Interviewer: The target is the glutamine amidotransferase subunit of aminodeoxychorismate synthase from Desulfovibrionaceae.

Target sequence: MKILLLDNYDSFTRNLEHLLAVSLNTRPRIVPYSAIAQEQPEPWDMIVLSPGPGRPEEYPGYERFLDSGTPVLGICLGMQIINVHFGGKVSRLAGCVHGVADRIVWQGGETDVARYHSLYAAKPAPELLVTAKNADGVPMILEHPTRPVLGFQFHPESFLTTDGGKFIEYACSYFARFA

Starting minibinder: MTPEEMYEIFKKKFQEYSKKDPDSEDIDALFGYLDYLLFRVVNGLPSDPEIEEKFDELMKKYFN

The two are predicted to dock like this:
Amino acid sequence: MKILLLDNYDSFTRNLEHLLAVSLNTRPRIVPYSAIAQEQPEPWDMIVLSPGPGRPEEYPGYERFLDSGTPVLGICLGMQIINVHFGGKVSRLAGCVHGVADRIVWQGGETDVARYHSLYAAKPAPELLVTAKNADGVPMILEHPTRPVLGFQFHPESFLTTDGGKFIEYACSYFARFA
Amino acid sequence: MTPEEMYEIFKKKFQEYSKKDPDSEDIDALFGYLDYLLFRVVNGLPSDPEIEEKFDELMKKYFN
């Protein structure tokens, strides 16, 4: 498996690299946002859009990866980029959420996930499915029903997320439906 | 002291500051560095002196 990790200047990137490497038994290639124009989506089995500062509108150039048919997983900011790409909106949360282990209902059970964000998918794009929310209704997972595009608002690579590897396994299972 | 107990101690300090300045990039970085360093401890990974130095510099700037 060949993994491309597109790094939006995030402090969690080394933890995300580790989680991907352990879960998928392969080291991702890390490329900074400033160099994504030099990368092609076709050689890769999975493309990961990292967390990062700011708003999704500050990160042009991801469209060709999202439209390529290559599997794309977006984390935090990366999920917000996915949402905006498909016509959704991102707004500020009423309060900043830093270092919160929040409970989500997912796959018929509850699990704890780490949140570090001030923005959220206030309007999920119409063609995306919201498959997990927290108790306040904040979208935590966005899935495209016909394209291999998946987003997590939370940080599976955080030590606050219970068994973060299960979310990487889920991503692989989801992407396999499009093989 | 467990990594989880250590995290809660620092989190309390950062959250009190964040109430005054919820958009502070330095406080966001402190949260990220702390999670990163504790993730490495929990997973038995080597220390990272570069990130430890960055964490200590910001802690000194805001809390010392």
């Amino acid at each position: 498996m060949k993994i491309l990790l597109l790094d939006n200047y995030d402090s969690f990137t080394r933890n995300l690299e580790h989680l991907l490497a352990v879960s998928l038994n392969t080291r991702p290639r890390i490329v900074p946002y400033s160099a994504i124009a030099q990368e092609q989506p076709e050689p890769w089995d999975m493309i990961v859009l990292s967390p990062g500062p700011g708003r999704p509108e500050e990160y042009p150039g991801y469209e060709r990866f999202l439209d390529s048919g290559t599997p794309v997983l977006g984390i935090c900011l990366g999920m917000q980029i996915i949402n905006v790409h498909f016509g959704g909106k991102v707004s500020r949360l009423a309060g900043c959420v830093h270092g919160v282990a929040d409970r989500i209902v997912w796959q018929g059970g509850e699990t704890d996930v780490a949140r570090y964000h001030s923005l959220y998918a206030a309007k999920p794009a119409p063609e995306l499915l919201v498959t997990a929310k927290n108790a306040d209704g904040v979208p935590m997972i966005l899935e495209h029903p016909t394209r291999p595009v998946l987003g997590f608002q939370f940080h599976p690579e955080s030590f606050l997320t219970t068994d973060g590897g299960k979310f990487i396994e889920y991503a692989c299972s989801y992407f396999a439906r499009f093989a | 002291m467990t990594p989880e107990e250590m995290y809660e101690i620092f989190k309390k300090k950062f959250q009190e500051y964040s109430k005054k300045d919820p958009d502070s990039e330095d406080i966001d970085a402190l949260f990220g560095y702390l999670d990163y360093l504790l993730f490495r401890v929990v997973n038995g990974l080597p220390s990272d002196p570069e990130i430890e130095e960055k964490f200590d510099e910001l802690m000194k700037k805001y809390f010392n």

Designer: Every structure and binding outcome here is predicted from a model of the complex, and none is measured.

Interviewer: The first round is L45F. The binder's Leu45 lies in a loop, against the target's His18. What does phenylalanine do there?

Designer: It ranks lower, and the complex can no longer be modelled with confidence. The ring may be too bulky, though that is a guess. The starting design remains the parent sequence.

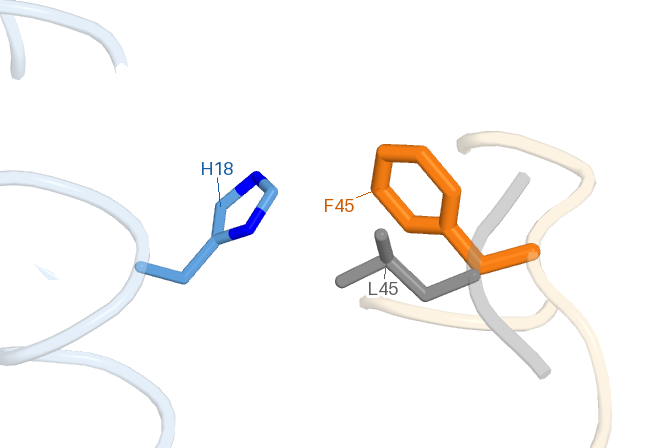
L45F beside the target's His18, with the old side chain gray, the new one orange and target residues blue. In every panel, a dashed line is a polar contact in that particular model; a bond that most other predictions lack is treated as absent in the text.

Interviewer: What about F39Y? Phe39, on the binder's second helix, rests against the target's Asn15, His18, Glu157 and Phe159.

Designer: Predicted binding is improved, and this becomes the parent sequence. Tyr39 keeps those neighbors, reaches the target's Ser158 and hydrogen-bonds to His18. The site is partly polar, so it probably suits a ring carrying a hydroxyl.

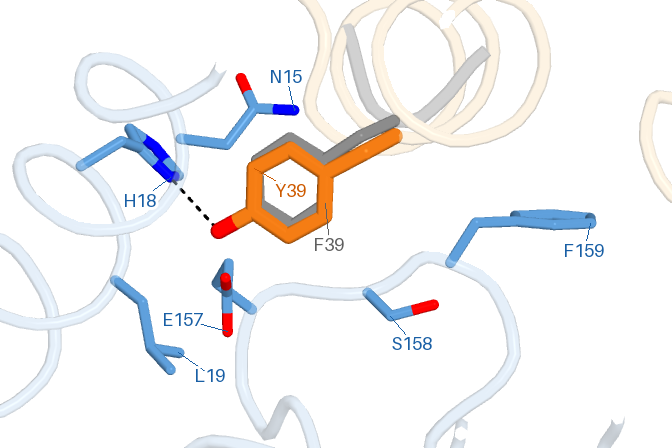
F39Y among the target's Asn15, His18, Leu19, Glu157, Ser158 and Phe159.

Interviewer: P3A/Y39F removes that hydroxyl and replaces a first-helix proline that grazes the target's Phe159. How does it compare?

Designer: It is inferior by the score. Ala3 makes no lasting contact, and Phe39 touches only the target's His18 and Phe159, without the hydrogen bond. That agrees with the previous round, although Ala3 may contribute.

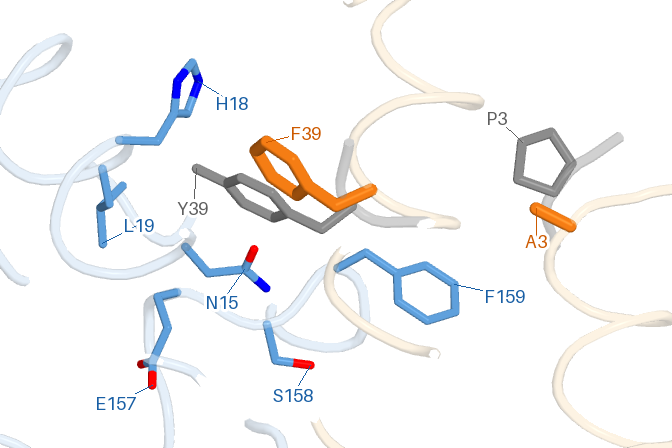
P3A/Y39F with the target's Asn15, His18, Leu19, Glu157, Ser158 and Phe159.

Interviewer: In the binder's second helix, Ile27 just brushes the target's His98. What happens with I27E?

Designer: The variant ranks lower. Glu27 makes fuller contact with His98, but the binder loses Asp23's salt bridge to the target's Arg92 and a backbone hydrogen bond from Pro22 to His98. Another negative charge near Asp23 may unsettle the binder's loop.

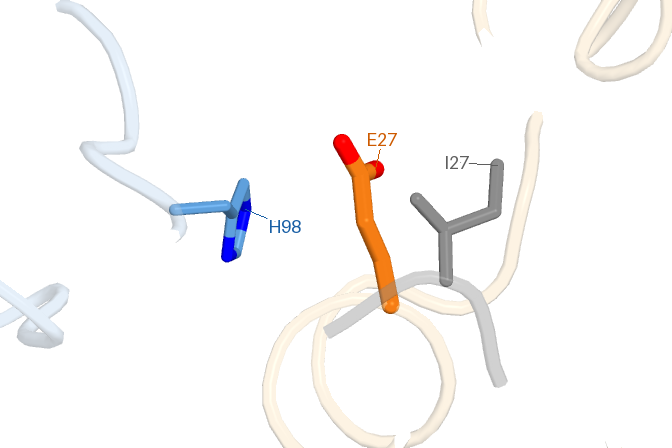
I27E next to the target's His98.

Interviewer: E4Y/L38R changes binder residues on the first and second helices, both touching the target's Phe159. What is the result?

Designer: Predicted binding is sharply reduced, and no reliable arrangement emerges. A long, charged arginine might fit poorly beside that hydrophobic ring, but the new tyrosine could also be responsible.

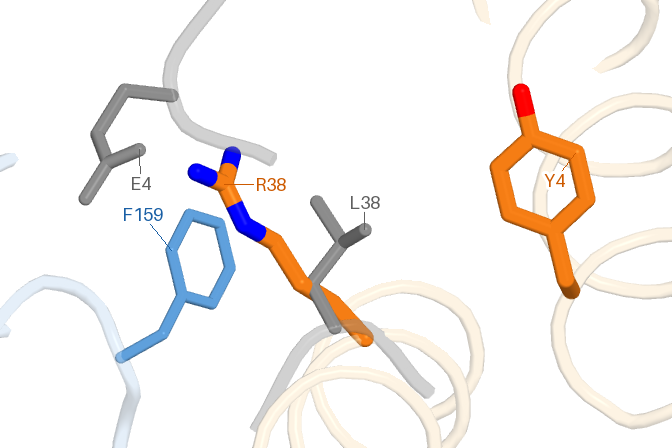
E4Y/L38R around the target's Phe159.

Interviewer: Next is I27M/Y36Q, in the second helix. Ile27 skims the target's His98, while Tyr36 lies against its Phe12, Arg14 and Asn15, with a backbone hydrogen bond to Asn15.

Designer: This pair is far superior by the score and becomes the parent sequence. Gln36 keeps those neighbors and hydrogen-bonds to the backbone of the target's Ser11 and Arg14. Met27 has no persistent contact. A flexible amide suits exposed backbone, making glutamine the likelier cause, but neither substitution is tested alone.

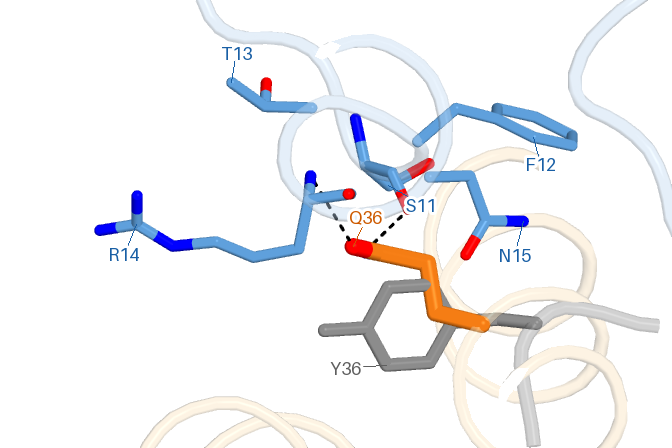
Y36Q with the target's Ser11, Phe12, Thr13, Arg14 and Asn15.

Interviewer: The binder's Asp28, on the same helix, hydrogen-bonds to the target's His98. How does D28N fare?

Designer: Predicted binding is essentially unchanged, so the parent sequence stays. Asn28 keeps the bond and sits against His98. The negative charge seems dispensable when a similarly sized polar group takes over.

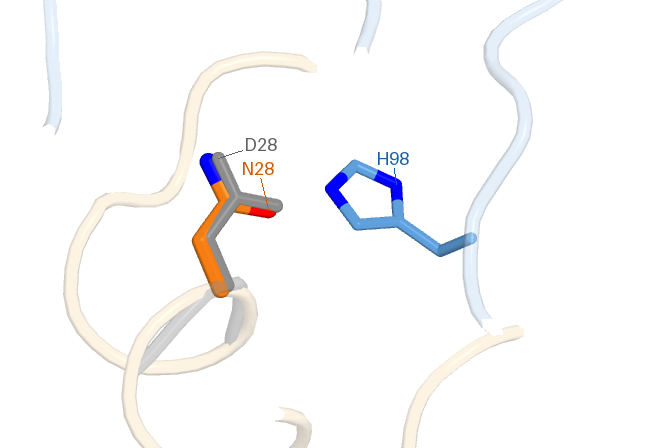
D28N beside the target's His98.

Interviewer: And F10Y/D28H? That changes the same aspartate, along with the binder's Phe10, a first-helix residue with no regular target contact.

Designer: It ranks lower. His28 still hydrogen-bonds to the target's His98 and also touches Tyr116, while Tyr10 stays off the interface. These contacts don't explain the decline, which could come from either substitution.

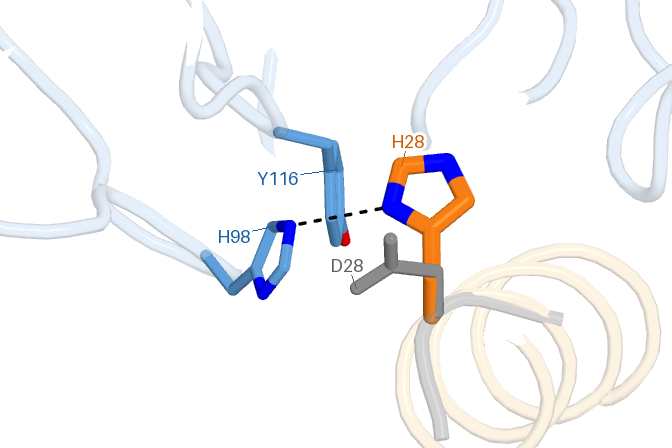
D28H with the target's His98 and Tyr116.

Interviewer: G32S/L34N is in the second helix. Gly32 lightly touches the target's Ser11 and Phe12, and Leu34 has no lasting contact with the target.

Designer: Here predicted binding is greatly reduced. Ser32 presses against the target's Phe12 and Tyr116, and the binder's Tyr7 loses its hold on Gly99 and Tyr116. Asn34 remains off the interface. Serine may crowd a close approach, or losing leucine may loosen the binder's core.

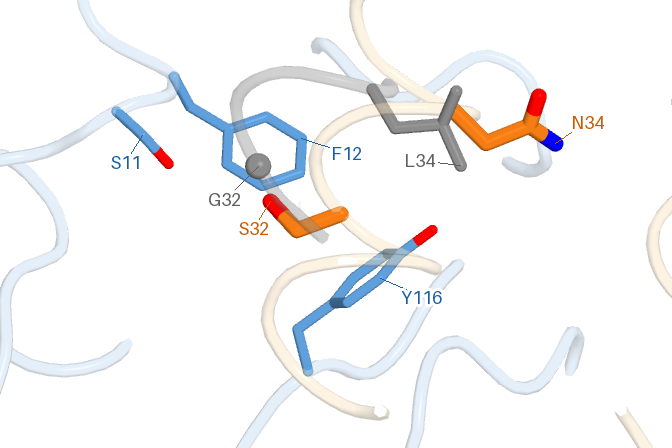
G32S/L34N near the target's Ser11, Phe12 and Tyr116.

Interviewer: What of L45D/I51W? The binder's Leu45 meets the target's His18, and Ile51, on the third helix, leans on the target's Arg14.

Designer: The pair ranks far lower, with no dependable model of the complex. Aspartate gives up a hydrophobic contact and tryptophan adds considerable bulk, so either could be disruptive.

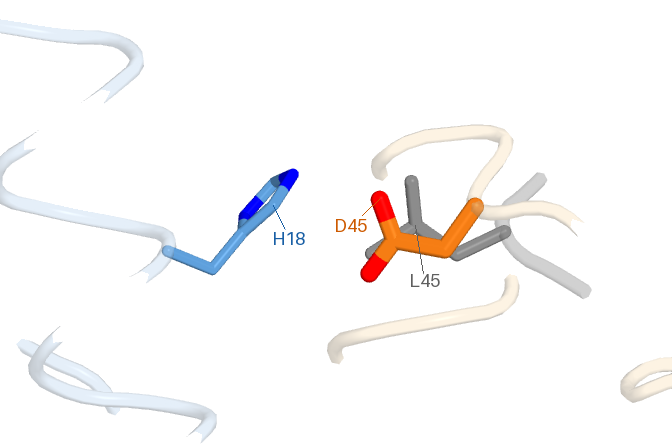
L45D beside the target's His18.

Interviewer: Lys11, on the binder's first helix, hydrogen-bonds to the backbone of the target's Gly99. What does K11L do?

Designer: Leucine is inferior by the score. It only grazes the target's His98 and Gly99, and its side chain cannot donate a hydrogen bond. The binder's Tyr7 gains a bond to the His98 backbone, but that apparently doesn't compensate.

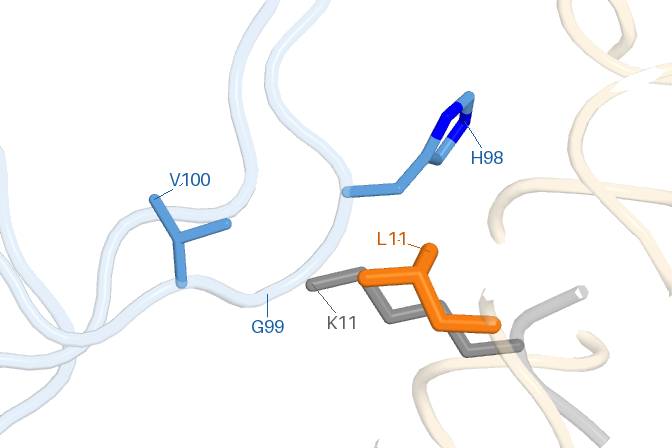
K11L with the target's His98, Gly99 and Val100.

Interviewer: Now Y7A/A29K. The binder's Tyr7 contacts the target's Gly99, Tyr116, Phe159 and Leu160 and hydrogen-bonds to Tyr116. Ala29, in the second helix, brushes the target's Ser11.

Designer: Predicted binding is much reduced. Ala7 retains only a faint contact with Phe159, and Lys29 still just brushes Ser11. Losing both the ring and its hydroxyl is the likely cause, although the lysine's effect isn't separated out.

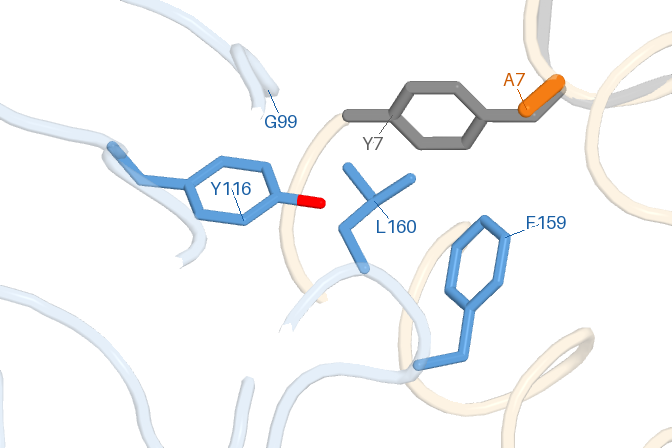
Y7A with the target's Gly99, Tyr116, Phe159 and Leu160.

Interviewer: K11A/Y39K replaces the binder's lysine bonded to the target's Gly99, and its tyrosine that bonds to His18 amid Asn15, Glu157 and Phe159. Where does that rank?

Designer: Far below the parent sequence. Ala11 falls out of contact. Lys39 touches the target's Asn15 and bonds to the Ser158 backbone, but loses His18, Glu157 and Phe159. Earlier rounds favor the replaced residues at both positions, so both losses probably matter.

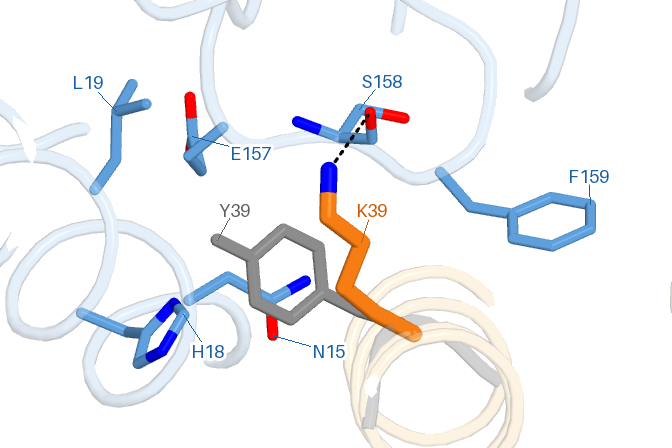
Y39K among the target's Asn15, His18, Leu19, Glu157, Ser158 and Phe159.

Interviewer: Consider D35T/V42L, in the second helix. Asp35 sits by the target's Phe12 and hydrogen-bonds to its Asn15, Tyr116, Ser158 and the Phe159 backbone. Val42 rests against Phe159.

Designer: The variant is far inferior by the score, and the binder shifts position. Thr35 bonds to Tyr116, Ser158 and the Phe159 backbone but loses Asn15 and Phe12. Leu42 hardly reaches Phe159, and the binder's Tyr7 leaves Tyr116. A carboxylate may serve this polar cluster better than a hydroxyl, though leucine could also drive the shift.

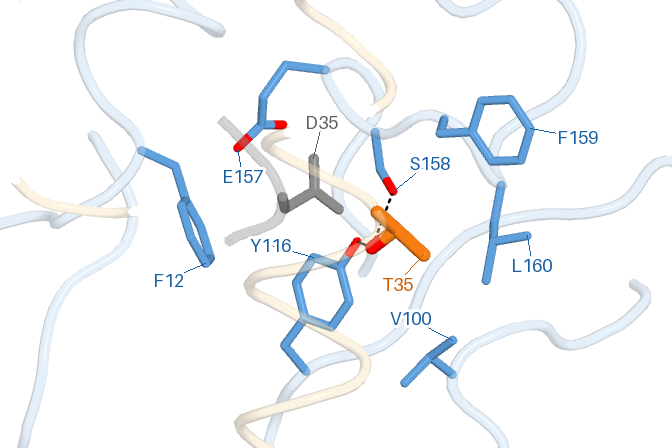
D35T with the target's Phe12, Val100, Tyr116, Glu157, Ser158, Phe159 and Leu160.

Interviewer: How about D23N/V42N? The binder's loop residue Asp23 forms a salt bridge with the target's Arg92, and Val42 touches the target's Phe159.

Designer: That ranks much lower. Neutral Asn23 cannot make the salt bridge, and polar Asn42 has little contact with Phe159. Lost charge pairing and lost hydrophobic contact are both plausible causes.

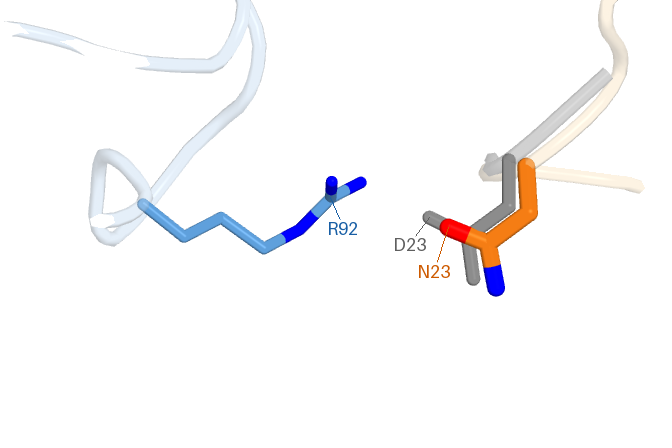
D23N beside the target's Arg92, with the old binder laid onto the new pose.

Interviewer: In L38A/S47A, the binder's Leu38 lies against the target's Phe159, while Ser47, in a loop, has no consistent target contact. What follows?

Designer: Predicted binding is improved, making this the parent sequence. Ala38 still touches Phe159, and Ala47 stays clear of the target. The binder's Gln15 gains a hydrogen bond to the target's His98 backbone, while Tyr7 loses some contact with Gly99 and Tyr116. A smaller residue at 38 may let the helices settle better, but Ala47 could share the credit.

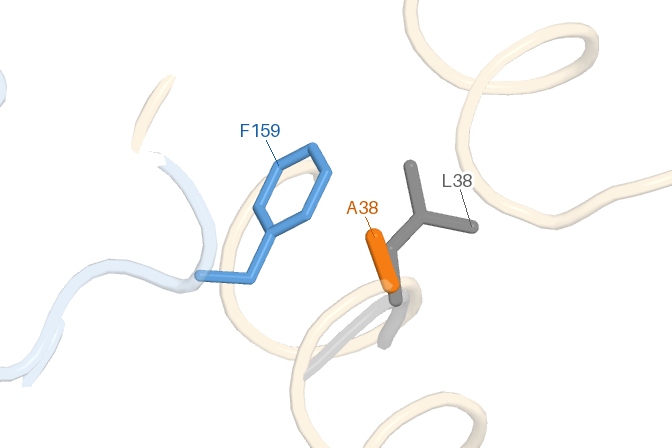
L38A beside the target's Phe159.

Interviewer: And Y33F/L45K? Tyr33, in the binder's second helix, touches the target's Ser11 and shares a backbone hydrogen bond with it. Leu45 meets the target's His18.

Designer: The pair ranks far lower, and the binder's placement becomes uncertain. Every replacement tried for Leu45 accompanies such uncertainty, which points to the lysine without clearing Phe33.

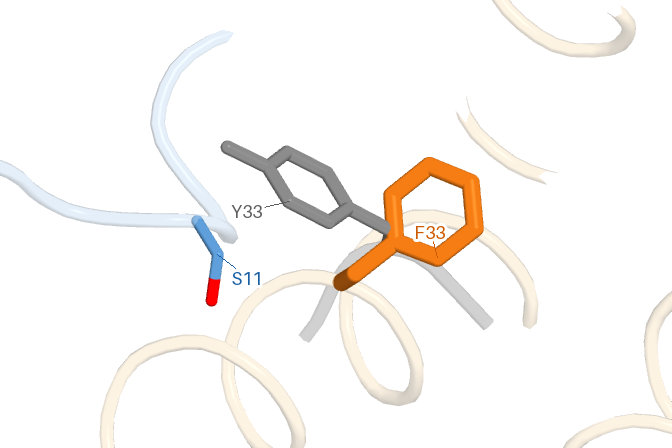
Y33F near the target's Ser11, with the variant laid onto the earlier design's pose.

Interviewer: The binder's Asp48, in that loop with Leu45, grazes the target's Arg14. What does D48L do?

Designer: It is far inferior by the score. Leu48 rests against Arg14, but the binder shifts, and its Tyr7 loses the target's Tyr116, Phe159 and Leu160. Aspartate may help shape the loop or complement the arginine's charge, and a new local contact apparently cannot replace that.

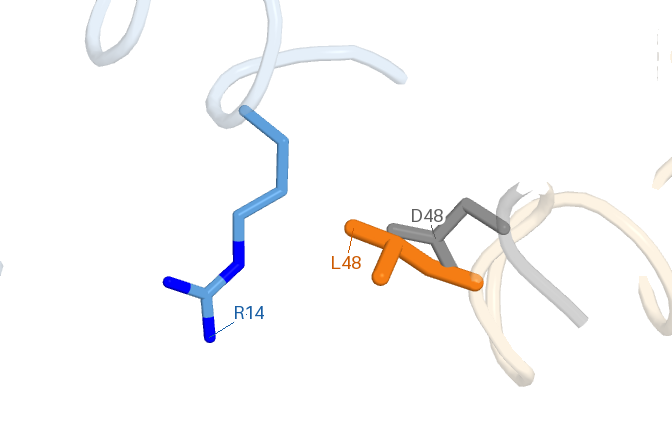
D48L beside the target's Arg14.

Interviewer: Which design comes out best overall?

Designer: The one carrying I27M/Y36Q/L38A/F39Y/S47A. It ranks far higher than the start, and its interface is modelled with confidence.

Final sequence: MTPEEMYEIFKKKFQEYSKKDPDSEDMDALFGYLDQLAYRVVNGLPADPEIEEKFDELMKKYFN

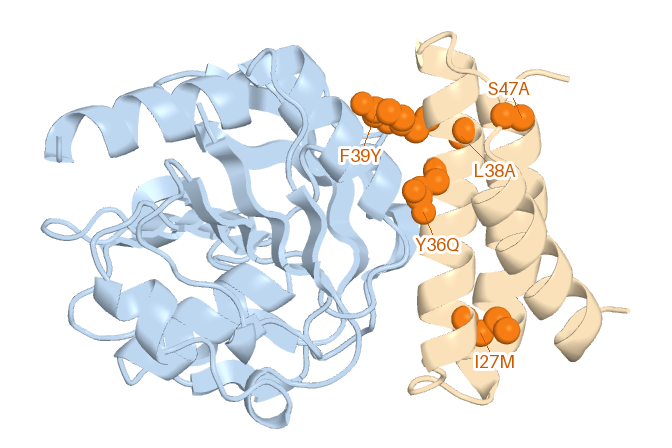
The final complex, with the target pale blue, the binder pale orange and side chains that differ from the start as orange spheres.

Interviewer: What does this target want from a binder?

Designer: The predictions favor a central helix that offers polar groups amid aromatic contacts. The binder's Tyr39 bonds to the target's His18, its Gln36 to the backbone of Ser11 and Arg14, and its Asp35 to the cluster around Tyr116 and Ser158. Position 28 accepts aspartate or asparagine against the target's His98, and alanine suffices at 38 beside Phe159.

Around that helix, they favor keeping the binder's Tyr7 against the target's Tyr116, Phe159 and Leu160, Lys11 as a donor to the Gly99 backbone, Asp23 opposite Arg92, Leu45 against His18 and Asp48 near Arg14.

They disfavor glutamate at binder position 27, leucine at 11 or 48, and phenylalanine at 45. Evidence from paired substitutions is less certain, but it cautions against enlarging Gly32, replacing Val42 or putting arginine at 38. Added contact alone is a poor guide, since several variants gain it locally while losing contacts elsewhere.